# An antibody Fv against a transthyretin-like protein

A tryptophan on a β-strand was the most distinctive residue of this site on a transthyretin-like family protein from Cylicocyclus nassatus. Around it lay a phenylalanine and several leucines, bordered by arginines and acidic residues.

Target sequence: MLYFVLFTALIVSAGSHKITVKGKFHCGKSSNATVFMELSEKDVFVEDLLNWKLVSANGEFEIHGEDDEYFSIQPYLRIRHNCNEEQMEQFYDFGRRKGEEVVDMGDIELQREYQ

Starting Fv: VH: EVQLLESGGGLVQPGGSLRLSCAVSGITVSDSNMNWVRQAPGKGLEWIGIIRDDGNTYYATWAKGRFTISRDNSKNTVYLQMNSLRAEDTAVYYCARPVRDSYVTGGLALWGQGTLVTVSS VL: DIQMTQSPSSVSASVGDRVTITCQSSPSSSKVIYSWYQQKPGKAPKLLIYEVITLQSGVPSRFSGSGSGTDFTLTISSLQPEDFATYYCGGDDRSRRTATFGGGTKVEIK

Here is the predicted structure of the unmutated complex.
Amino acid sequence: MLYFVLFTALIVSAGSHKITVKGKFHCGKSSNATVFMELSEKDVFVEDLLNWKLVSANGEFEIHGEDDEYFSIQPYLRIRHNCNEEQMEQFYDFGRRKGEEVVDMGDIELQREYQ
Amino acid sequence: EVQLLESGGGLVQPGGSLRLSCAVSGITVSDSNMNWVRQAPGKGLEWIGIIRDDGNTYYATWAKGRFTISRDNSKNTVYLQMNSLRAEDTAVYYCARPVRDSYVTGGLALWGQGTLVTVSS
Amino acid sequence: DIQMTQSPSSVSASVGDRVTITCQSSPSSSKVIYSWYQQKPGKAPKLLIYEVITLQSGVPSRFSGSGSGTDFTLTISSLQPEDFATYYCGGDDRSRRTATFGGGTKVEIK
Repeated sequence: MLYFVLFTALIVSAGSHKITVKGKFHCGKSSNATVFMELSEKDVFVEDLLNWKLVSANGEFEIHGEDDEYFSIQPYLRIRHNCNEEQMEQFYDFGRRKGEEVVDMGDIELQREYQ
Repeated sequence: EVQLLESGGGLVQPGGSLRLSCAVSGITVSDSNMNWVRQAPGKGLEWIGIIRDDGNTYYATWAKGRFTISRDNSKNTVYLQMNSLRAEDTAVYYCARPVRDSYVTGGLALWGQGTLVTVSS
Repeated sequence: DIQMTQSPSSVSASVGDRVTITCQSSPSSSKVIYSWYQQKPGKAPKLLIYEVITLQSGVPSRFSGSGSGTDFTLTISSLQPEDFATYYCGGDDRSRRTATFGGGTKVEIK
């Protein structure tokens, strides 16, 4: 603890953290399937939704999220789709992030699981 | 198989109190988020509140202060304590579980049969 | 708490008809994830659709969900005798960790 002027300087505040996740989904040439996207952040006690979006299973996507946390956020993307006429769910963990970040996932193939 | 069974409903005077139970089988109650929903006769569904797997509770604004959700893990049971009851609290009360145990949000996939509470003098 | 405005309050339809029910959330700034329920007299609600578009297991493919922003729709593509019931939208408000239901739509035989 500082005795002089800094007695009031210990201020703990949340920082604003922003993430943009982008990429391109592939689900065959003629498919009109839709992807439900859920961008969330892990908390010690609860998971917080940052954003959600419906996008084409064939095409580019971009989803933005923002949250106020002390140090960092732990963002992840959950998607749900029926590209192969079977409901599938996939998770992408982006690890700890802080400040403004852009994650480019590149090309994502939805069509097949080999099992 | 997961099942939810509400009990404890009945006739109660205005201003009275009542505790409803939701007995859970097929899962450990502390692994699930559990909701209470009510429906007055001839009326729509009304969300009351939730107890999350971590034990935190959240309520509709109208329910705060009068209704309290709790859990007894040793009995695998969730409770709804209702105080200062009024005629408009007459309803069927349901407990319900979301599609996924980890969901904070999502659809309520599993419902109990409901228990009727009648508040009348 | 968010408000869910569901319309119409009732619809009169025949077997084979296409039925559309809408739900709107307010305020528009809330992050709301939608679900749809069917309820028959004397029974608990049955989940039809969650996460806006996803059919619950065992729900016939004639039911579908769609929407964007604050406007969400349940469609029954060809009404069957067992579909005469009351339908509710549900909205989960992730920022407040609460939920709300729409007022309901009664689907009746014409």

All structures and outcomes here were computed, and none was measured at the bench. Numbering is sequential along each chain. Antibody residues carry VH or VL, and unprefixed residues, such as that tryptophan, W52, are the target's. Each variant was built on and compared with the working design, the best so far.

## VH R to I at position 100; VL V to W at 52 and R to L at 94

VH R100 had paired with E89, close to the like charges of R78 and R80. VL V52 had rested against W52, and VL R94 had bridged to E38 and touched L49. Predicted binding was greatly reduced, and no reliable pose emerged. Lost salt bridges or crowding at W52 could have been responsible.

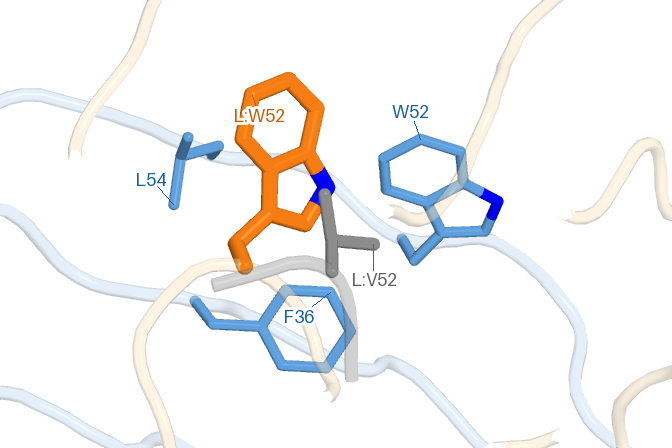
VL V to W at position 52 near F36, W52 and L54, with the old side chain gray, the new one orange and target residues blue. Here and below, any dashes link polar atoms that lie close in one sampled model; some don't hold up in repeat predictions, and the text doesn't count them.

## VL Y to V at position 50, I to V at 53 and R to Y at 97

VL Y50 had grazed R80, VL I53 had lain against T34 and L54, and VL R97 had touched V46 while pairing with D48. Computed binding went down. The pose was too uncertain to interpret, though smaller side chains and a lost charge pair were plausible costs.

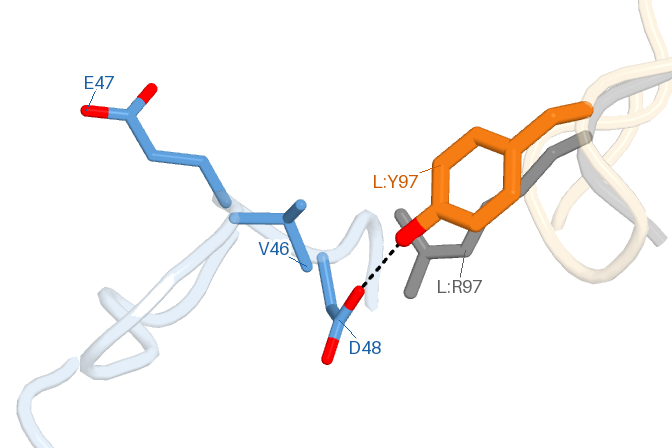
VL R to Y at position 97, with V46, E47 and D48.

## VH Y to S at position 103; VL V to R at 52

VH Y103 had leaned on R78 and hydrogen-bonded to it, while VL V52 met W52. The modelled interface deteriorated sharply, leaving no dependable pose. As in the first variant, a large residue had replaced VL V52, hinting at limited room, although neither variant isolated that substitution.

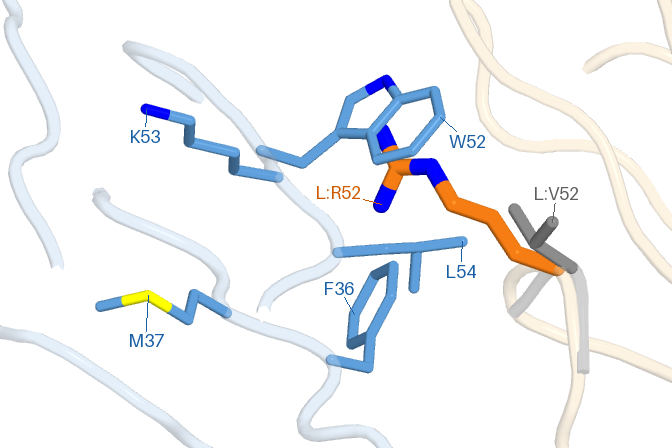
VL V to R at position 52, laid onto the earlier pose near F36, W52 and L54.

## VH Y to H at position 103; VL T to W at 54

This variant also altered the tyrosine against R78, together with VL T54, which had contacted R80 and Q87. Predicted affinity increased greatly, and this became the working design. VL W54 spread across F36, R80, H81, N82 and Q87, whereas VH H103 found no stable partner. VL Y50 gained a hydrogen bond to Q87, and VH R100 lost its bridge to E89. The indole's broad coverage was the likeliest explanation, though both substitutions arrived together.

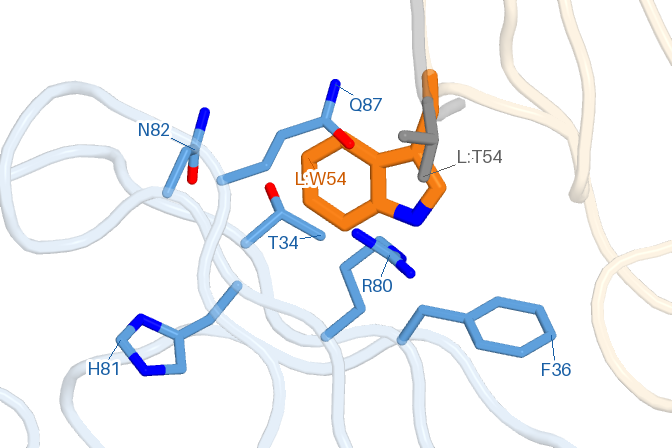
VL T to W at position 54, with F36, R80, H81, N82 and Q87.

## VL E to G at position 51, R to Y at 94 and R to H at 97

The old residues had formed salt bridges to R78, E38 and D48, respectively, with VL E51 also touching F36 and VL R94 touching L49. Predicted binding was reduced. The pose shifted: VL Y94 lay along L49 through W52 and hydrogen-bonded to N51, while VL G51 and VL H97 made only glancing contact. New interactions, including VH R52 with D48, apparently did not repay the lost charge pairs.

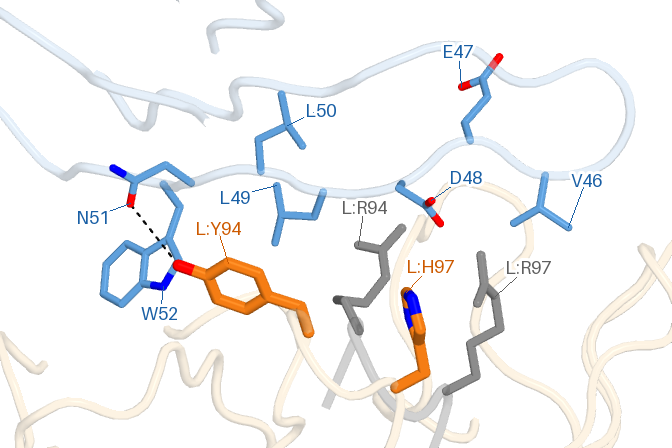
VL R to Y at position 94 and R to H at 97, beside the target stretch from V46 to W52.

## VL Y to E at position 50

The framework residue VL Y50 had been hydrogen-bonded to Q87. With glutamate there, computed binding went up, and the substitution was kept. VL E50 formed a salt bridge with R80, and VH R100 regained E89. A carboxylate probably suited this arginine-rich edge better than a neutral ring.

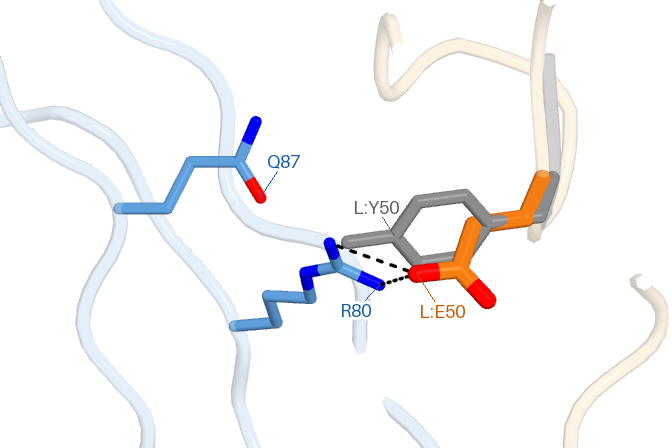
VL Y to E at position 50, with R80 and Q87.

## VL S to N at position 30 and L to M at 55

VL S30 had skimmed L49 through W52, and VL L55 had just reached Q87. Predicted binding was essentially unchanged, so the working design stood. VL N30 hydrogen-bonded to N51, while VL M55 remained peripheral. A surface hydrogen bond may gain little because it replaces bonds to water.

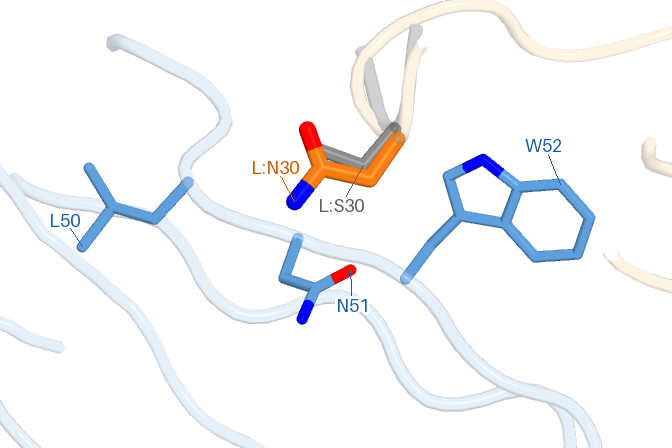
VL S to N at position 30, with L50, N51 and W52.

## VH T to Y at position 105

VH T105 had no persistent target contact. Tyrosine left predicted affinity about level and was not retained. It found no partner either, presumably lying too far away to matter.

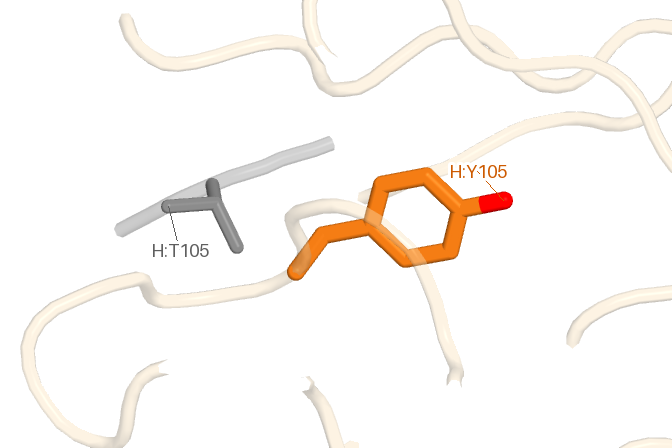
VH T to Y at position 105, with the old binder laid onto the new pose and no target residue close enough to draw.

## VH R to N at position 100 and H to E at 103; VL Y to I at 34

VH R100 had bridged to E89 near R78 and R80, VH H103 had brushed E47 and Y76, and VL Y34 had touched W52. Computed binding held about steady, and the variant was set aside. None of the replacements engaged the target consistently. Relieving repulsion from the target's arginines may have offset the lost contacts.

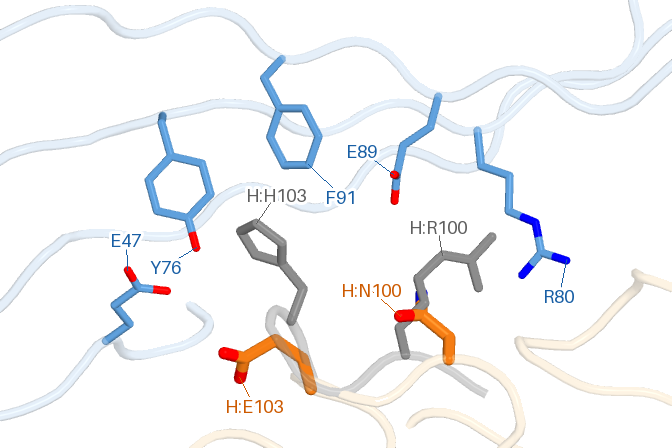
VH H to E at position 103 and R to N at 100, with E47, Y76, R80, E89 and F91.

## VL W to Y at position 54

VL W54 had covered F36, R80, H81, N82 and Q87. With tyrosine, predicted affinity decreased. The smaller ring still met F36 and R80 and hydrogen-bonded to the target backbone, but no longer reached the others. This isolated substitution suggested that coverage mattered more here than added hydrogen bonding.

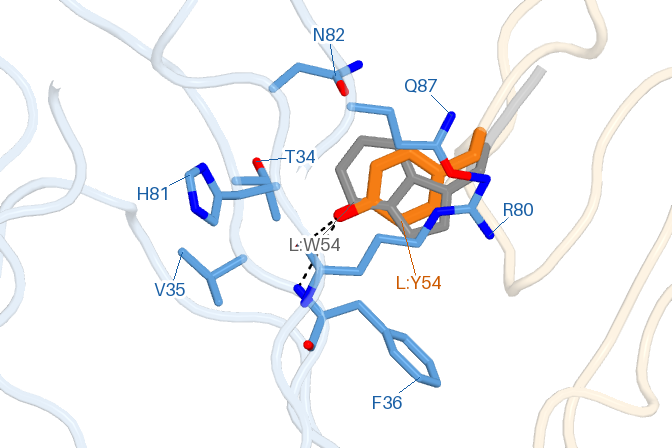
VL W to Y at position 54, with F36, R80, H81, N82 and Q87.

## VH R to H at position 100; VL V to L at 32 and I to F at 33

VH R100 had paired with E89, VL V32 had made a backbone hydrogen bond with W52, and VL I33 had nestled among F36, L49 and W52. The modelled interface deteriorated. VH H100 lost contact and VL L32 kept the backbone bond, while VL F33 exchanged W52 for E38. The phenyl ring may have fitted this hydrophobic cluster poorly, though it was not tested alone.

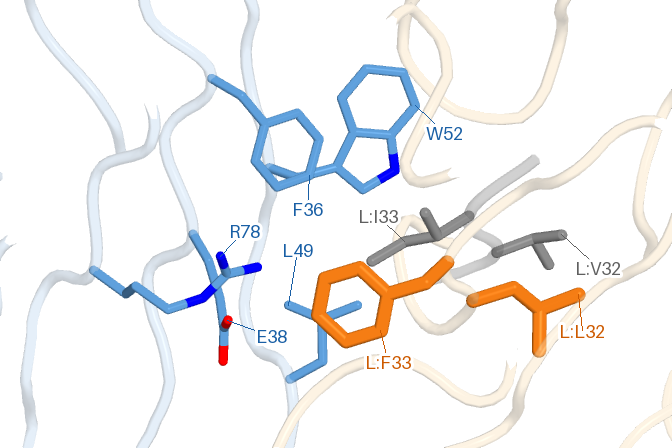
VL I to F at position 33 and V to L at 32, with F36, E38, L49 and W52.

## VL S to Q at position 30 and E to Y at 51

VL S30 had lightly touched L49 through W52. VL E51 had sat against F36, near E38, bridging to R78 and R80. Computed binding went down. VL Q30 made no lasting contact, and although VL Y51 met F36 and hydrogen-bonded to R80, the salt bridges vanished, as did that of VL E50. As with glycine earlier, losing this negative charge was a likely cost.

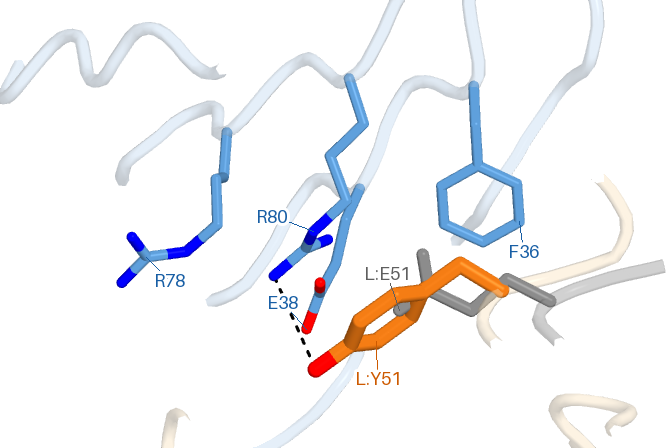
VL E to Y at position 51, with F36, E38, R78 and R80.

## VH D to N at position 54; VL K to F at 31 and E to D at 51

VH D54 had no regular partner, VL K31 had lain on L49 and L50, and VL E51 had paired with R78 and R80. Predicted binding was improved, and all three substitutions were carried forward. VL D51 kept the salt bridges and packed against R80, VL F31 rested on L49, and VH N54 stayed uninvolved. VL W54 traded F36 and H81 for M88, while VL I53 reached F36. A shorter acid or a more hydrophobic neighbor for L49 could have helped, but their effects were not separated.

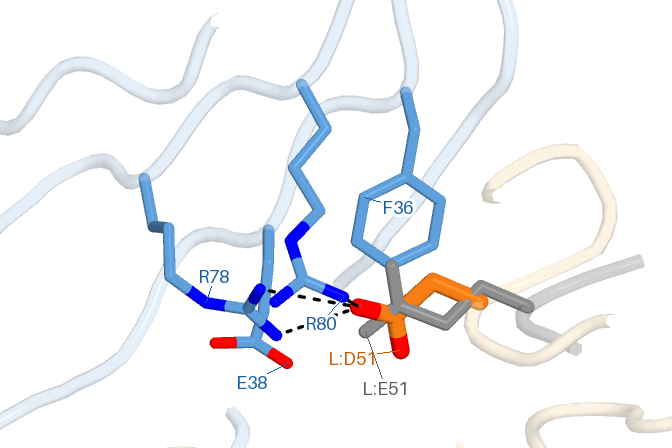
VL E to D at position 51, with F36, E38, R78 and R80.

## VH N to G at position 56; VL S to N at 30 and I to V at 33

VH N56 had no steady contact, VL S30 now made a backbone hydrogen bond with W52, and VL I33 touched F36, L49 and W52. Predicted affinity hardly moved, and the working design stayed. VH G56 remained unengaged, VL N30 added a bond to N51, and VL V33 lost L49. Keeping a branched aliphatic group against F36 and W52 seemed sufficient.

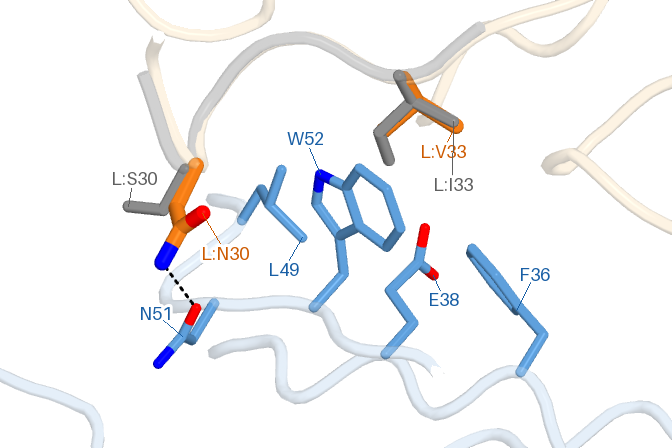
VL I to V at position 33 and S to N at 30, with F36, L49, N51 and W52.

## VL S to N at position 30

Here only the serine bonded through the backbone to W52 was replaced. Predicted binding was effectively unchanged, and serine was kept. VL N30 preserved that bond, which presumably depended little on the side chain.

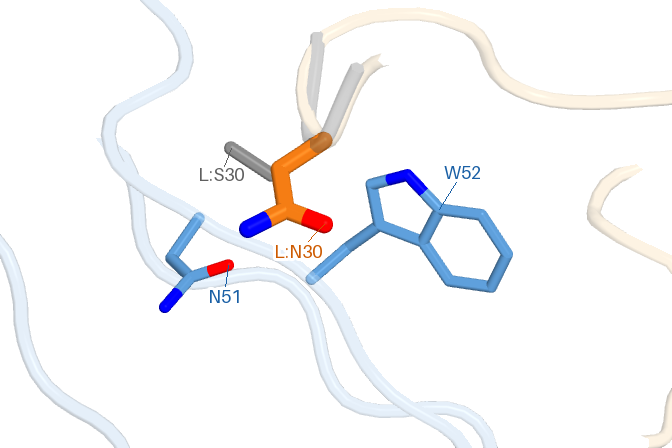
VL S to N at position 30, with N51 and W52.

## VL Y to T at position 34

VL Y34 had rested against W52. With threonine, computed binding went down. VL T34 did not hold the target, VL S30 lost its bond to W52, and VL V52 lost L54. Isoleucine had also given up the W52 contact, without a net penalty in a combined variant, so hydrophobic bulk supporting the loop may have mattered more than that contact itself.

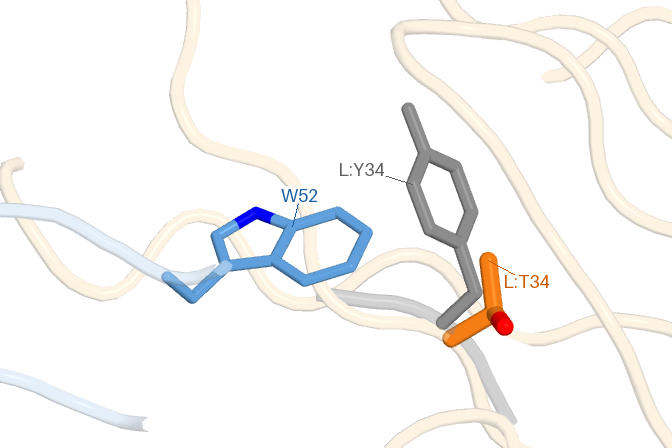
VL Y to T at position 34, with W52.

## The final design

The best design overall carried VH D to N at position 54 and Y to H at 103, with VL K to F at 31, Y to E at 50, E to D at 51 and T to W at 54. Its predicted binding was greatly improved over the start, and its interface was modelled confidently.

Final Fv: VH: EVQLLESGGGLVQPGGSLRLSCAVSGITVSDSNMNWVRQAPGKGLEWIGIIRDNGNTYYATWAKGRFTISRDNSKNTVYLQMNSLRAEDTAVYYCARPVRDSHVTGGLALWGQGTLVTVSS VL: DIQMTQSPSSVSASVGDRVTITCQSSPSSSFVIYSWYQQKPGKAPKLLIEDVIWLQSGVPSRFSGSGSGTDFTLTISSLQPEDFATYYCGGDDRSRRTATFGGGTKVEIK

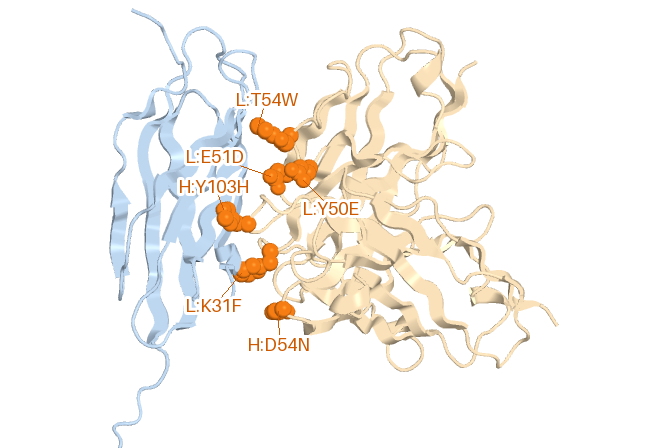
The final complex, with the target pale blue, the binder pale orange and side chains differing from the start as orange spheres.

## What the predictions favored

VL carried most of the interface, although VH H103 ultimately met E47, Y76 and F91. Around F36, L49, W52 and L54, the predictions favored compact aliphatic residues at VL 33, 52 and 53, tyrosine at VL 34, and backbone hydrogen bonds from VL 30 and 32. Along the basic edge, they favored acids at VL 50 and 51 facing R78 and R80, with tryptophan at VL 54 spanning R80, Q87 and M88. VL F31 and VL R94 covered L49, and VL R97 paired with D48.

Asparagine at VL 30 and tyrosine at VH 105 offered no predicted gain. The clearest substitutions to avoid were tyrosine at VL 54 and threonine at VL 34. On the weaker evidence of combined variants, the predictions also disfavored bulky residues at VL 33 or 52 and removing the charges at VL 51, 94 or 97.